Interviewer: The starting design is a 71-residue minibinder against an AP2/ERF domain-containing protein from Sphingomonadales.

The target sequence, possibly one domain of that protein, is: MKIPAGYTIRFPSEGGPPGQHGSVAFNGRHWKMFNKVDAQARAQLEAAMKTWCRFGPMDMPDSKFKFEGRHRKGGKNIRIDTFKGWQVRFYGTTIEVNRKAVFLITEADLAKKQDAAMKTKLDNAVEVASMQIKKAEE

The starting binder is: METELERENRIERAFLKVAKRVVKRLREREGDDLPASDFVGEEPGERYRREVIEEADDELVELLLEAGYLS

Backbone model:
Amino acid sequence: MKIPAGYTIRFPSEGGPPGQHGSVAFNGRHWKMFNKVDAQARAQLEAAMKTWCRFGPMDMPDSKFKFEGRHRKGGKNIRIDTFKGWQVRFYGTTIEVNRKAVFLITEADLAKKQDAAMKTKLDNAVEVASMQIKKAEE
Amino acid sequence: METELERENRIERAFLKVAKRVVKRLREREGDDLPASDFVGEEPGERYRREVIEEADDELVELLLEAGYLS
Repeated sequence: MKIPAGYTIRFPSEGGPPGQHGSVAFNGRHWKMFNKVDAQARAQLEAAMKTWCRFGPMDMPDSKFKFEGRHRKGGKNIRIDTFKGWQVRFYGTTIEVNRKAVFLITEADLAKKQDAAMKTKLDNAVEVASMQIKKAEE
Repeated sequence: METELERENRIERAFLKVAKRVVKRLREREGDDLPASDFVGEEPGERYRREVIEEADDELVELLLEAGYLS
């Protein structure tokens, strides 16, 4: 697969330690949203994303990185996970590029509230993930 | 009623809970020498999957056998 058009790797940071596990990529909209997140929540999310890039998901507690299930969409089983910081969540899916993981951010919830609102965000995350995986396959 | 996909997700969540606990213990002993892996069916992931199963208690092994995660 390849990184789909419109996505840019944002972690690991330029000049920072290399991501031995992988990288995290945002599209322009979600990167703009990430930069508008409250500074404390943004710092927690950034630390979680950097840990994921260095060590992978298995080193991370559910309070920072959580499996949100596999979902059937567009003839594919799509795994969704979420990065968490305070009440903010960034959903995404992992693809493989050049034998490394790339986490594609596919939805954001800047003010987590109730399970019903979370289900809508999760459904949107799956829909976007389905489209981006298709683009990543060329 | 639980669908097949919901059942698979429930089982994967249970496996991941044990896997993260095992990786935490291994990381405390081995530090950064333990490779970054998510314990999936890739080469390093398969190795950690076996280590997770080997360290699971009898109750979890029974659950994973019943669910079809083993053998």

How does it sit?

Designer: All the structures and binding outcomes here are computed, not measured. The binder's first helix makes most of the contacts. Its N9 lies against target G69 and R70, hydrogen bonding to the R70 backbone. Binder E12, R13 and L16 gather around target F67, and E12 forms salt bridges with target R70 and R79.

Binder L16, K20, V23 and F39 surround target M58. K20 also hydrogen bonds to the target backbone at M60 and F65 and pairs with target D62. Farther along, binder R27 and D32 form salt bridges with target D59 and R54, respectively, and binder A36 rests on target F55.

Interviewer: With that as the baseline, what comes of E12R and L16K in the binder's first helix, plus A36K in the following loop?

Designer: This variant is expected to be a much weaker binder, and it cannot be placed reliably on the target. E12R puts a positive charge where glutamate paired with two target arginines, while lysines replace nonpolar contacts with target M58, F67 and F55. Charge repulsion and lost packing are both plausible, but their shares can't be separated here.

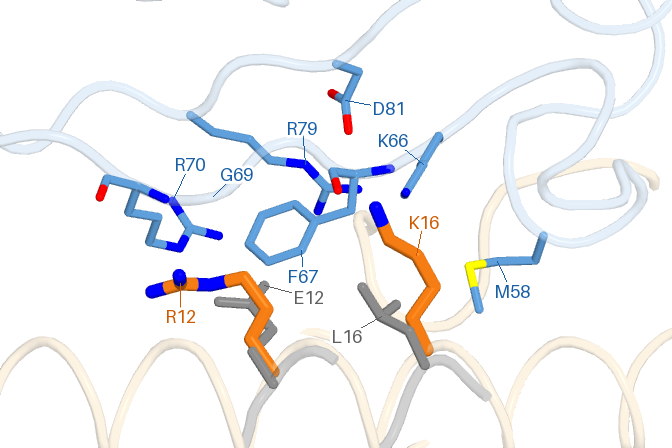
E12R and L16K are laid onto the earlier pose near target M58, F67, R70 and R79, with old side chains gray, new ones orange and target residues blue. Here and below, any dashes link polar atoms that lie close in one sampled model; a bond that most other predictions lack is treated as absent in the text.

Interviewer: What about A19S alone, in the first helix?

Designer: The predicted effect is negative. The alanine only grazes target M58, and with serine the binding arrangement becomes uncertain. A hydroxyl may be poorly suited to the edge of that nonpolar side chain.

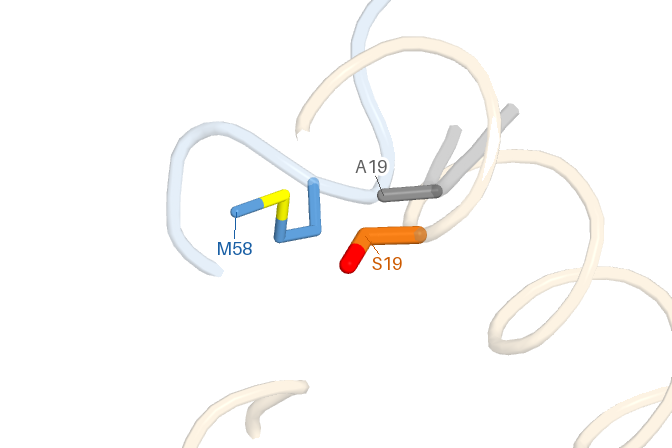
A19S is shown beside target M58.

Interviewer: How does E12D fare?

Designer: It is strongly disfavored by the calculation. Aspartate keeps the charge but is one methylene shorter. There is no dependable structure to inspect, but I infer that glutamate's length lets it lie across target F67 while reaching target R70 and R79.

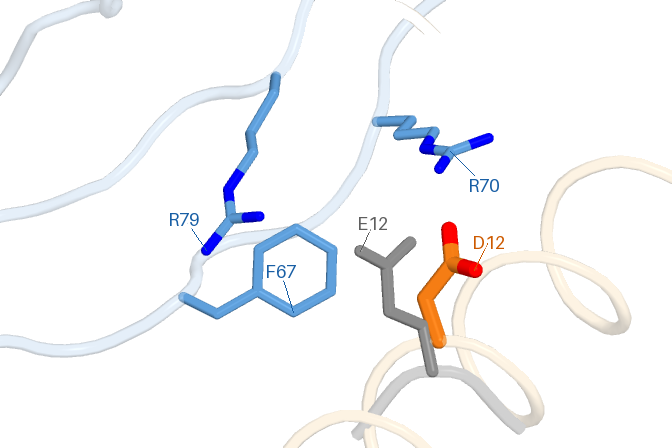
E12D appears with target F67, R70 and R79.

Interviewer: And A19E and R27Y in the first helix, together with A36P in the loop?

Designer: That combination is far inferior by the score, and its placement is unresolved. A19E brings a charge near target M58, R27Y gives up the salt bridge to target D59, and proline constrains the loop where alanine met target F55. Any of these could contribute.

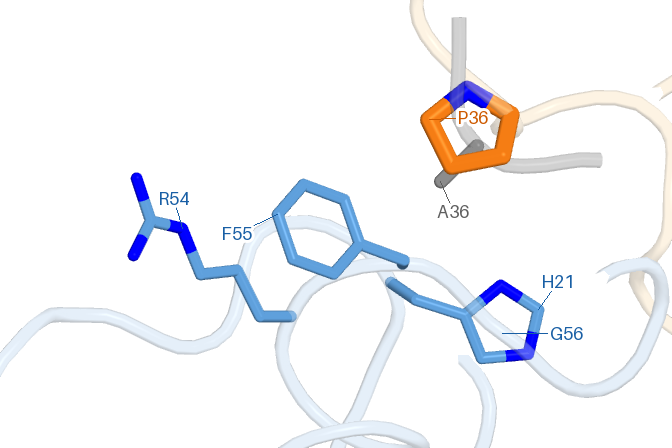
A36P is drawn among target H21, R54, F55 and G56.

Interviewer: Suppose the binder loop takes A36K, S37R and F39A.

Designer: The variant is expected to be a weaker binder. In the baseline, A36 rests on target F55, S37 just brushes it, and F39 meets target M58. The swaps put long, positive side chains at the first two sites and remove a ring from the third. Crowding or lost nonpolar contact might follow, though the modelled complex is too uncertain to tell.

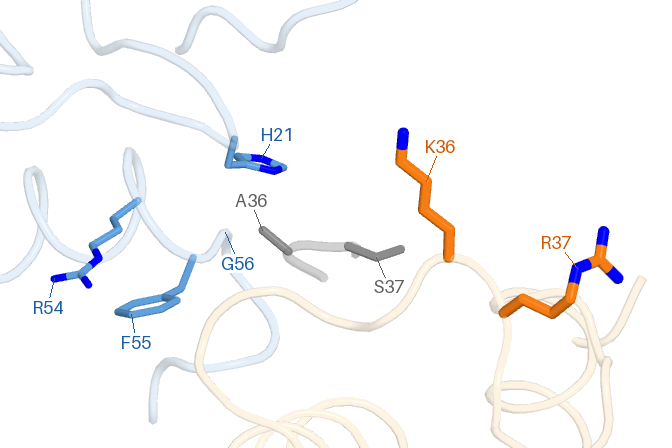
A36K and S37R are overlaid on the earlier pose near target H21, R54 and F55.

Interviewer: What does A19K do by itself?

Designer: The calculation disfavors it. Alanine's slight contact with target M58 gives way to no clear binding geometry. As with serine and glutamate, a polar group may be unwelcome beside that methionine.

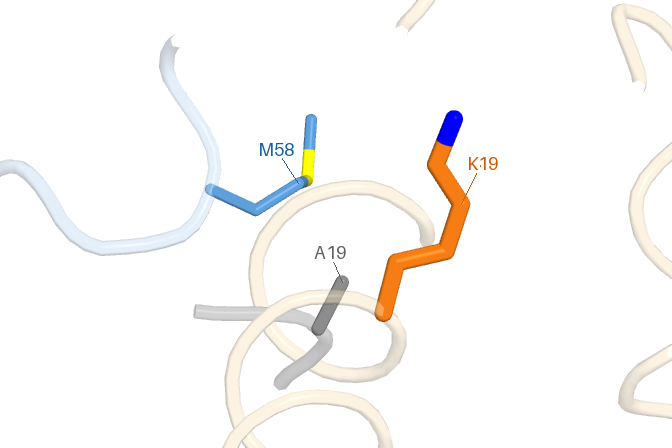
A19K is pictured with target M58.

Interviewer: What happens with N9Y, E12M and K20M, all in the first helix?

Designer: The predicted effect is strongly negative, so the starting design remains the baseline. Methionine can reproduce neither E12's salt bridges nor K20's links to target D62 and the target backbone. Tyrosine also replaces the asparagine that bonded to the backbone of target R70. Losing these polar anchors is a likely cause, but no trustworthy pose emerges and no single swap can be blamed.

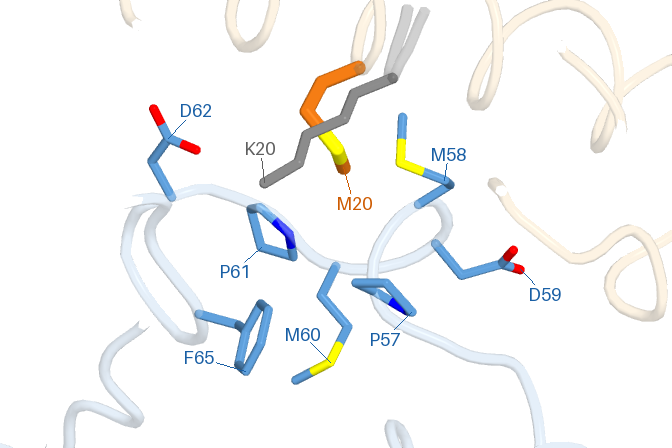
K20M is laid onto the earlier pose among target M58, M60, D62 and F65.

Interviewer: How about A19M and K24R in the first helix, with V40S in the loop?

Designer: This variant is expected to be a stronger binder and becomes the baseline, with all three swaps carried forward. Binder M19 settles against target M58, which alanine hardly reached. S40 gains a glancing contact with target H21, while binder position 24 has no lasting target contact before or after. Better nonpolar packing is an attractive explanation, but A19M is not isolated, so the credit belongs to the set.

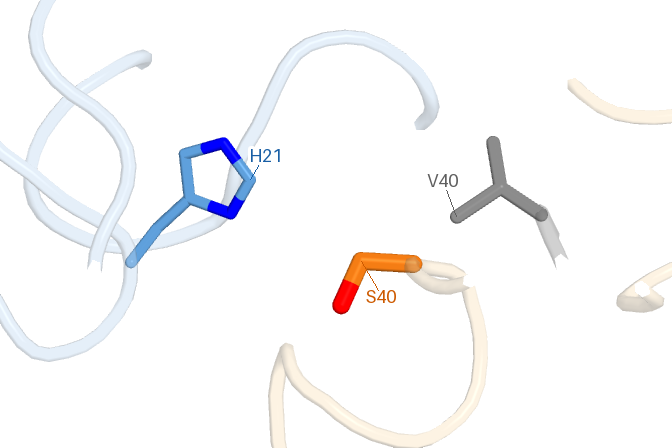
V40S is shown near target H21, with the old binder laid onto the new pose.

Interviewer: What about D58E, in the binder's third helix?

Designer: The predicted effect is essentially neutral, and the swap is not kept. Neither acid engages the target consistently, so the extra length probably has little to act on.

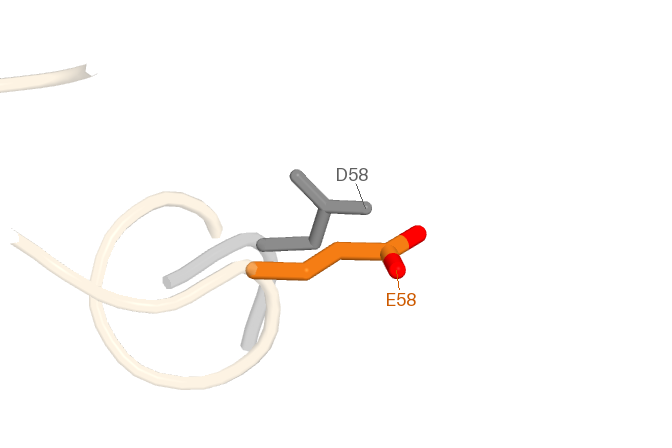
Binder D58E is shown with no target residue close enough to draw.

Interviewer: Back in the first helix, how does L16E compare?

Designer: It is inferior to the baseline by the score. Leucine lies against target M58 and F67. Glutamate keeps the M58 contact and gains a salt bridge to target R79, but loses F67 and approaches the like charge of target D81. The new pairing apparently fails to repay those costs.

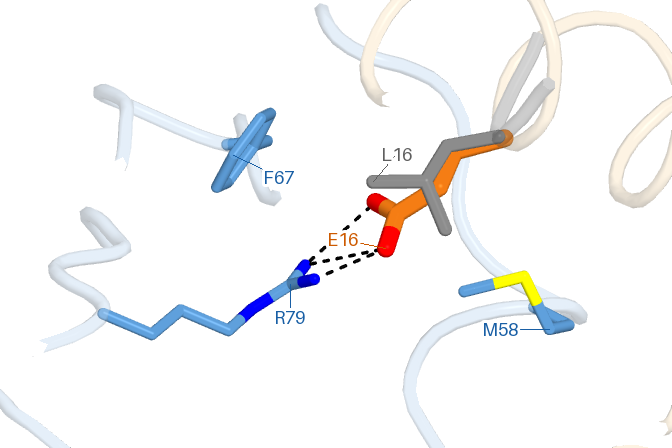
L16E appears with target M58, F67 and R79.

Interviewer: And K20F?

Designer: That swap is disfavored by the calculation. The ring lies against target D59, M60 and P61, and binder P44 gains contact with target M58. However, lysine's hydrogen bonds to the target M60 and F65 backbone disappear, along with its salt bridge to target D62. This site seems to suit an ammonium group better than a nonpolar ring.

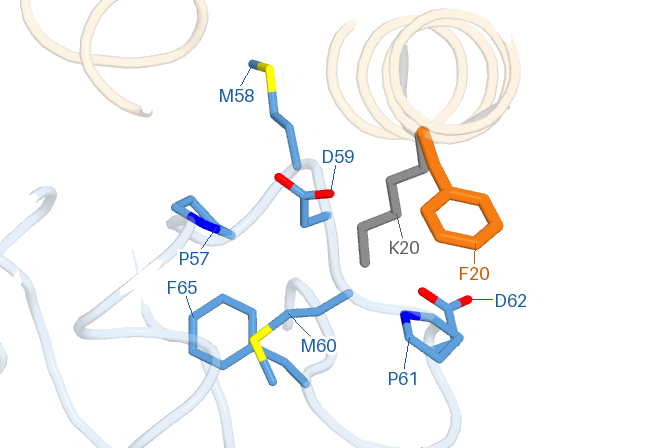
K20F is drawn with target D59, M60, P61, D62 and F65.

Interviewer: What does L16K do on its own?

Designer: It is expected to make a much weaker binder. Where leucine covered target M58 and F67, lysine leaves the complex without a reliable arrangement. Either charge appears costly on this patch, and nearby target R79 may explain why a positive one fares worse than glutamate.

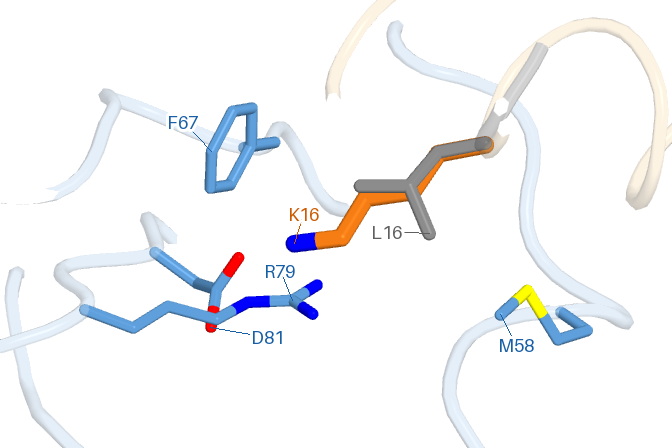
L16K is overlaid on the earlier pose beside target M58, F67, R79 and D81.

Interviewer: How does K20Y turn out?

Designer: It is far inferior by the score. Tyrosine retains contact with target M58 but none of lysine's polar bonds. The binder also shifts, and its L16 and F39 both lose target M58. That suggests lysine helps hold the wider interface in register, although the contacts don't explain why tyrosine disturbs the pose more than phenylalanine.

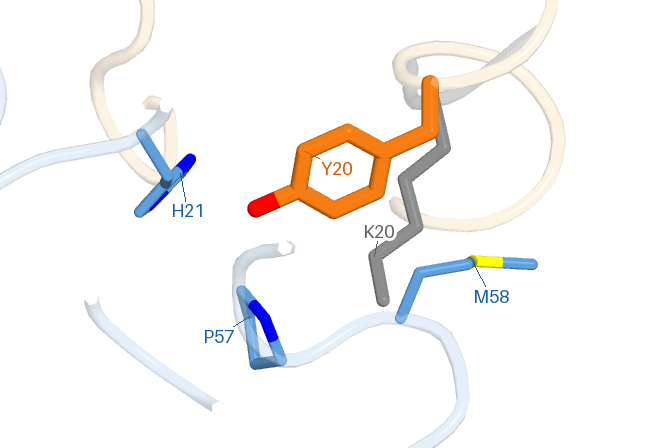
K20Y is shown near target H21, P57 and M58, with the old binder laid onto the new pose.

Interviewer: What of L16Y and V18I in the first helix, with L63E in the third?

Designer: The calculation strongly disfavors them. Yet binder Y16 still meets target M58 and F67 and adds a hydrogen bond to target R79, while binder positions 18 and 63 stay off the interface. The contacts don't explain the result. Tyrosine's bulk or a charge disturbing the binder's own fold could be responsible.

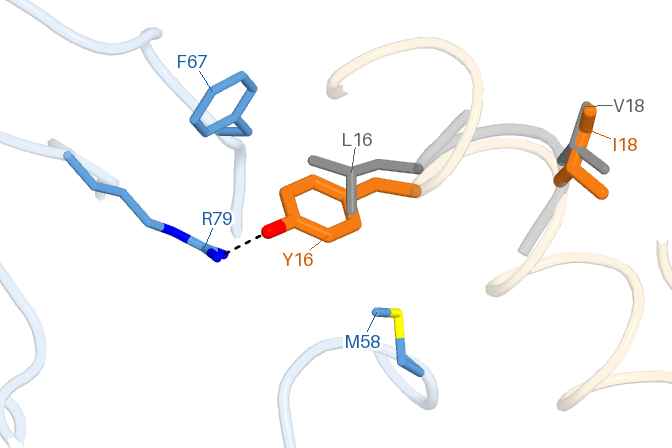
L16Y and V18I are pictured with target M58, F67 and R79.

Interviewer: What about L64F, also in the third helix?

Designer: It is superior by the score and joins the baseline. Neither leucine nor phenylalanine makes sustained contact with the target, so the interface offers no direct explanation. The ring might improve packing within the binder, but that is conjecture.

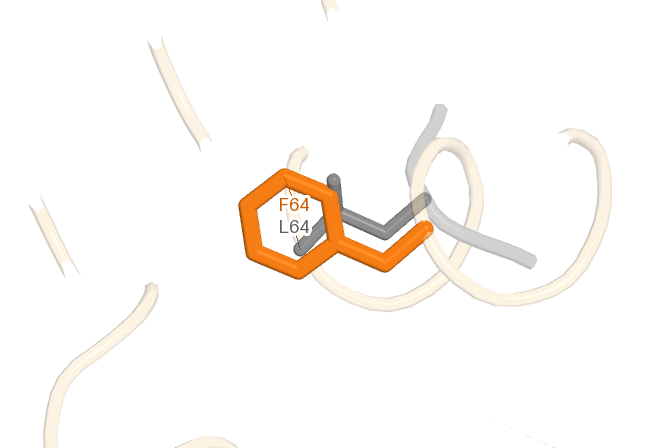
Binder L64F is shown with no target residue within drawing distance.

Interviewer: And P44M, in the second helix?

Designer: The predicted effect is positive, and the swap is kept. Proline only skims target M58, whereas methionine lies firmly against it. Binder S37 also gains contact with M58 and a hydrogen bond to the backbone of target F55. The longer, flexible side chain plausibly fills space around M58 while letting the loop settle.

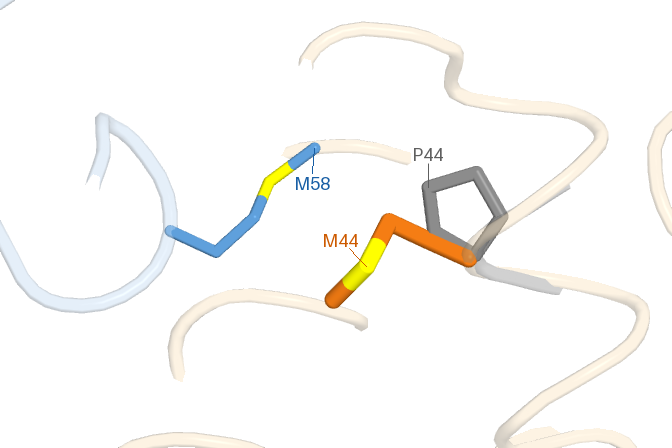
P44M is drawn beside target M58.

Interviewer: Which design is best overall?

Designer: The one carrying A19M, K24R, V40S, P44M and L64F. It is expected to be a much stronger binder than the start, and its interface is predicted with confidence.

Its sequence is: METELERENRIERAFLKVMKRVVRRLREREGDDLPASDFSGEEMGERYRREVIEEADDELVELFLEAGYLS

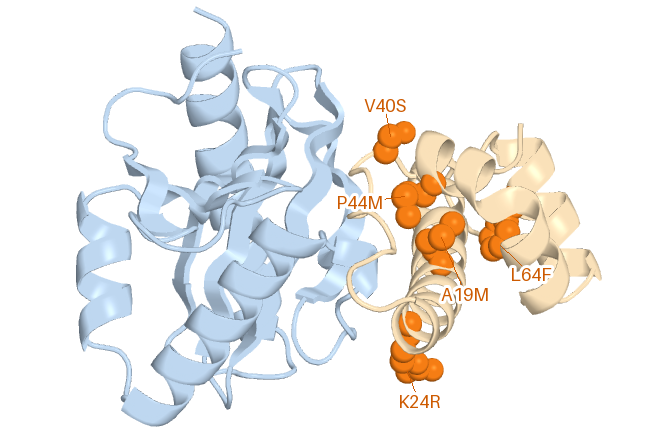
The whole final complex shows the target in pale blue, the binder in pale orange and the side chains that differ from the start as orange spheres.

Interviewer: So what does this target want from a binder?

Designer: The predictions favor nonpolar cover over target M58 and F67, flanked by well-placed charges. Binder L16 spans both residues, and binder M19, V23 and M44 close around M58. On one side, binder position 12 needs glutamate's reach toward target R70 and R79. On the other, position 20 does best with lysine, bonded to target D62 and the neighboring backbone.

In the final model, binder N9, R27 and D32 supply further polar links, small A36 and S37 fit against target F55, and binder F39 now lies against target R79 and T94. None of those positions is varied alone, so their requirements are less certain.

The predictions argue against shortening binder E12, putting a charge at 16, placing polar side chains at 19, or trading K20 for an aromatic ring, even when a swap brings new contacts.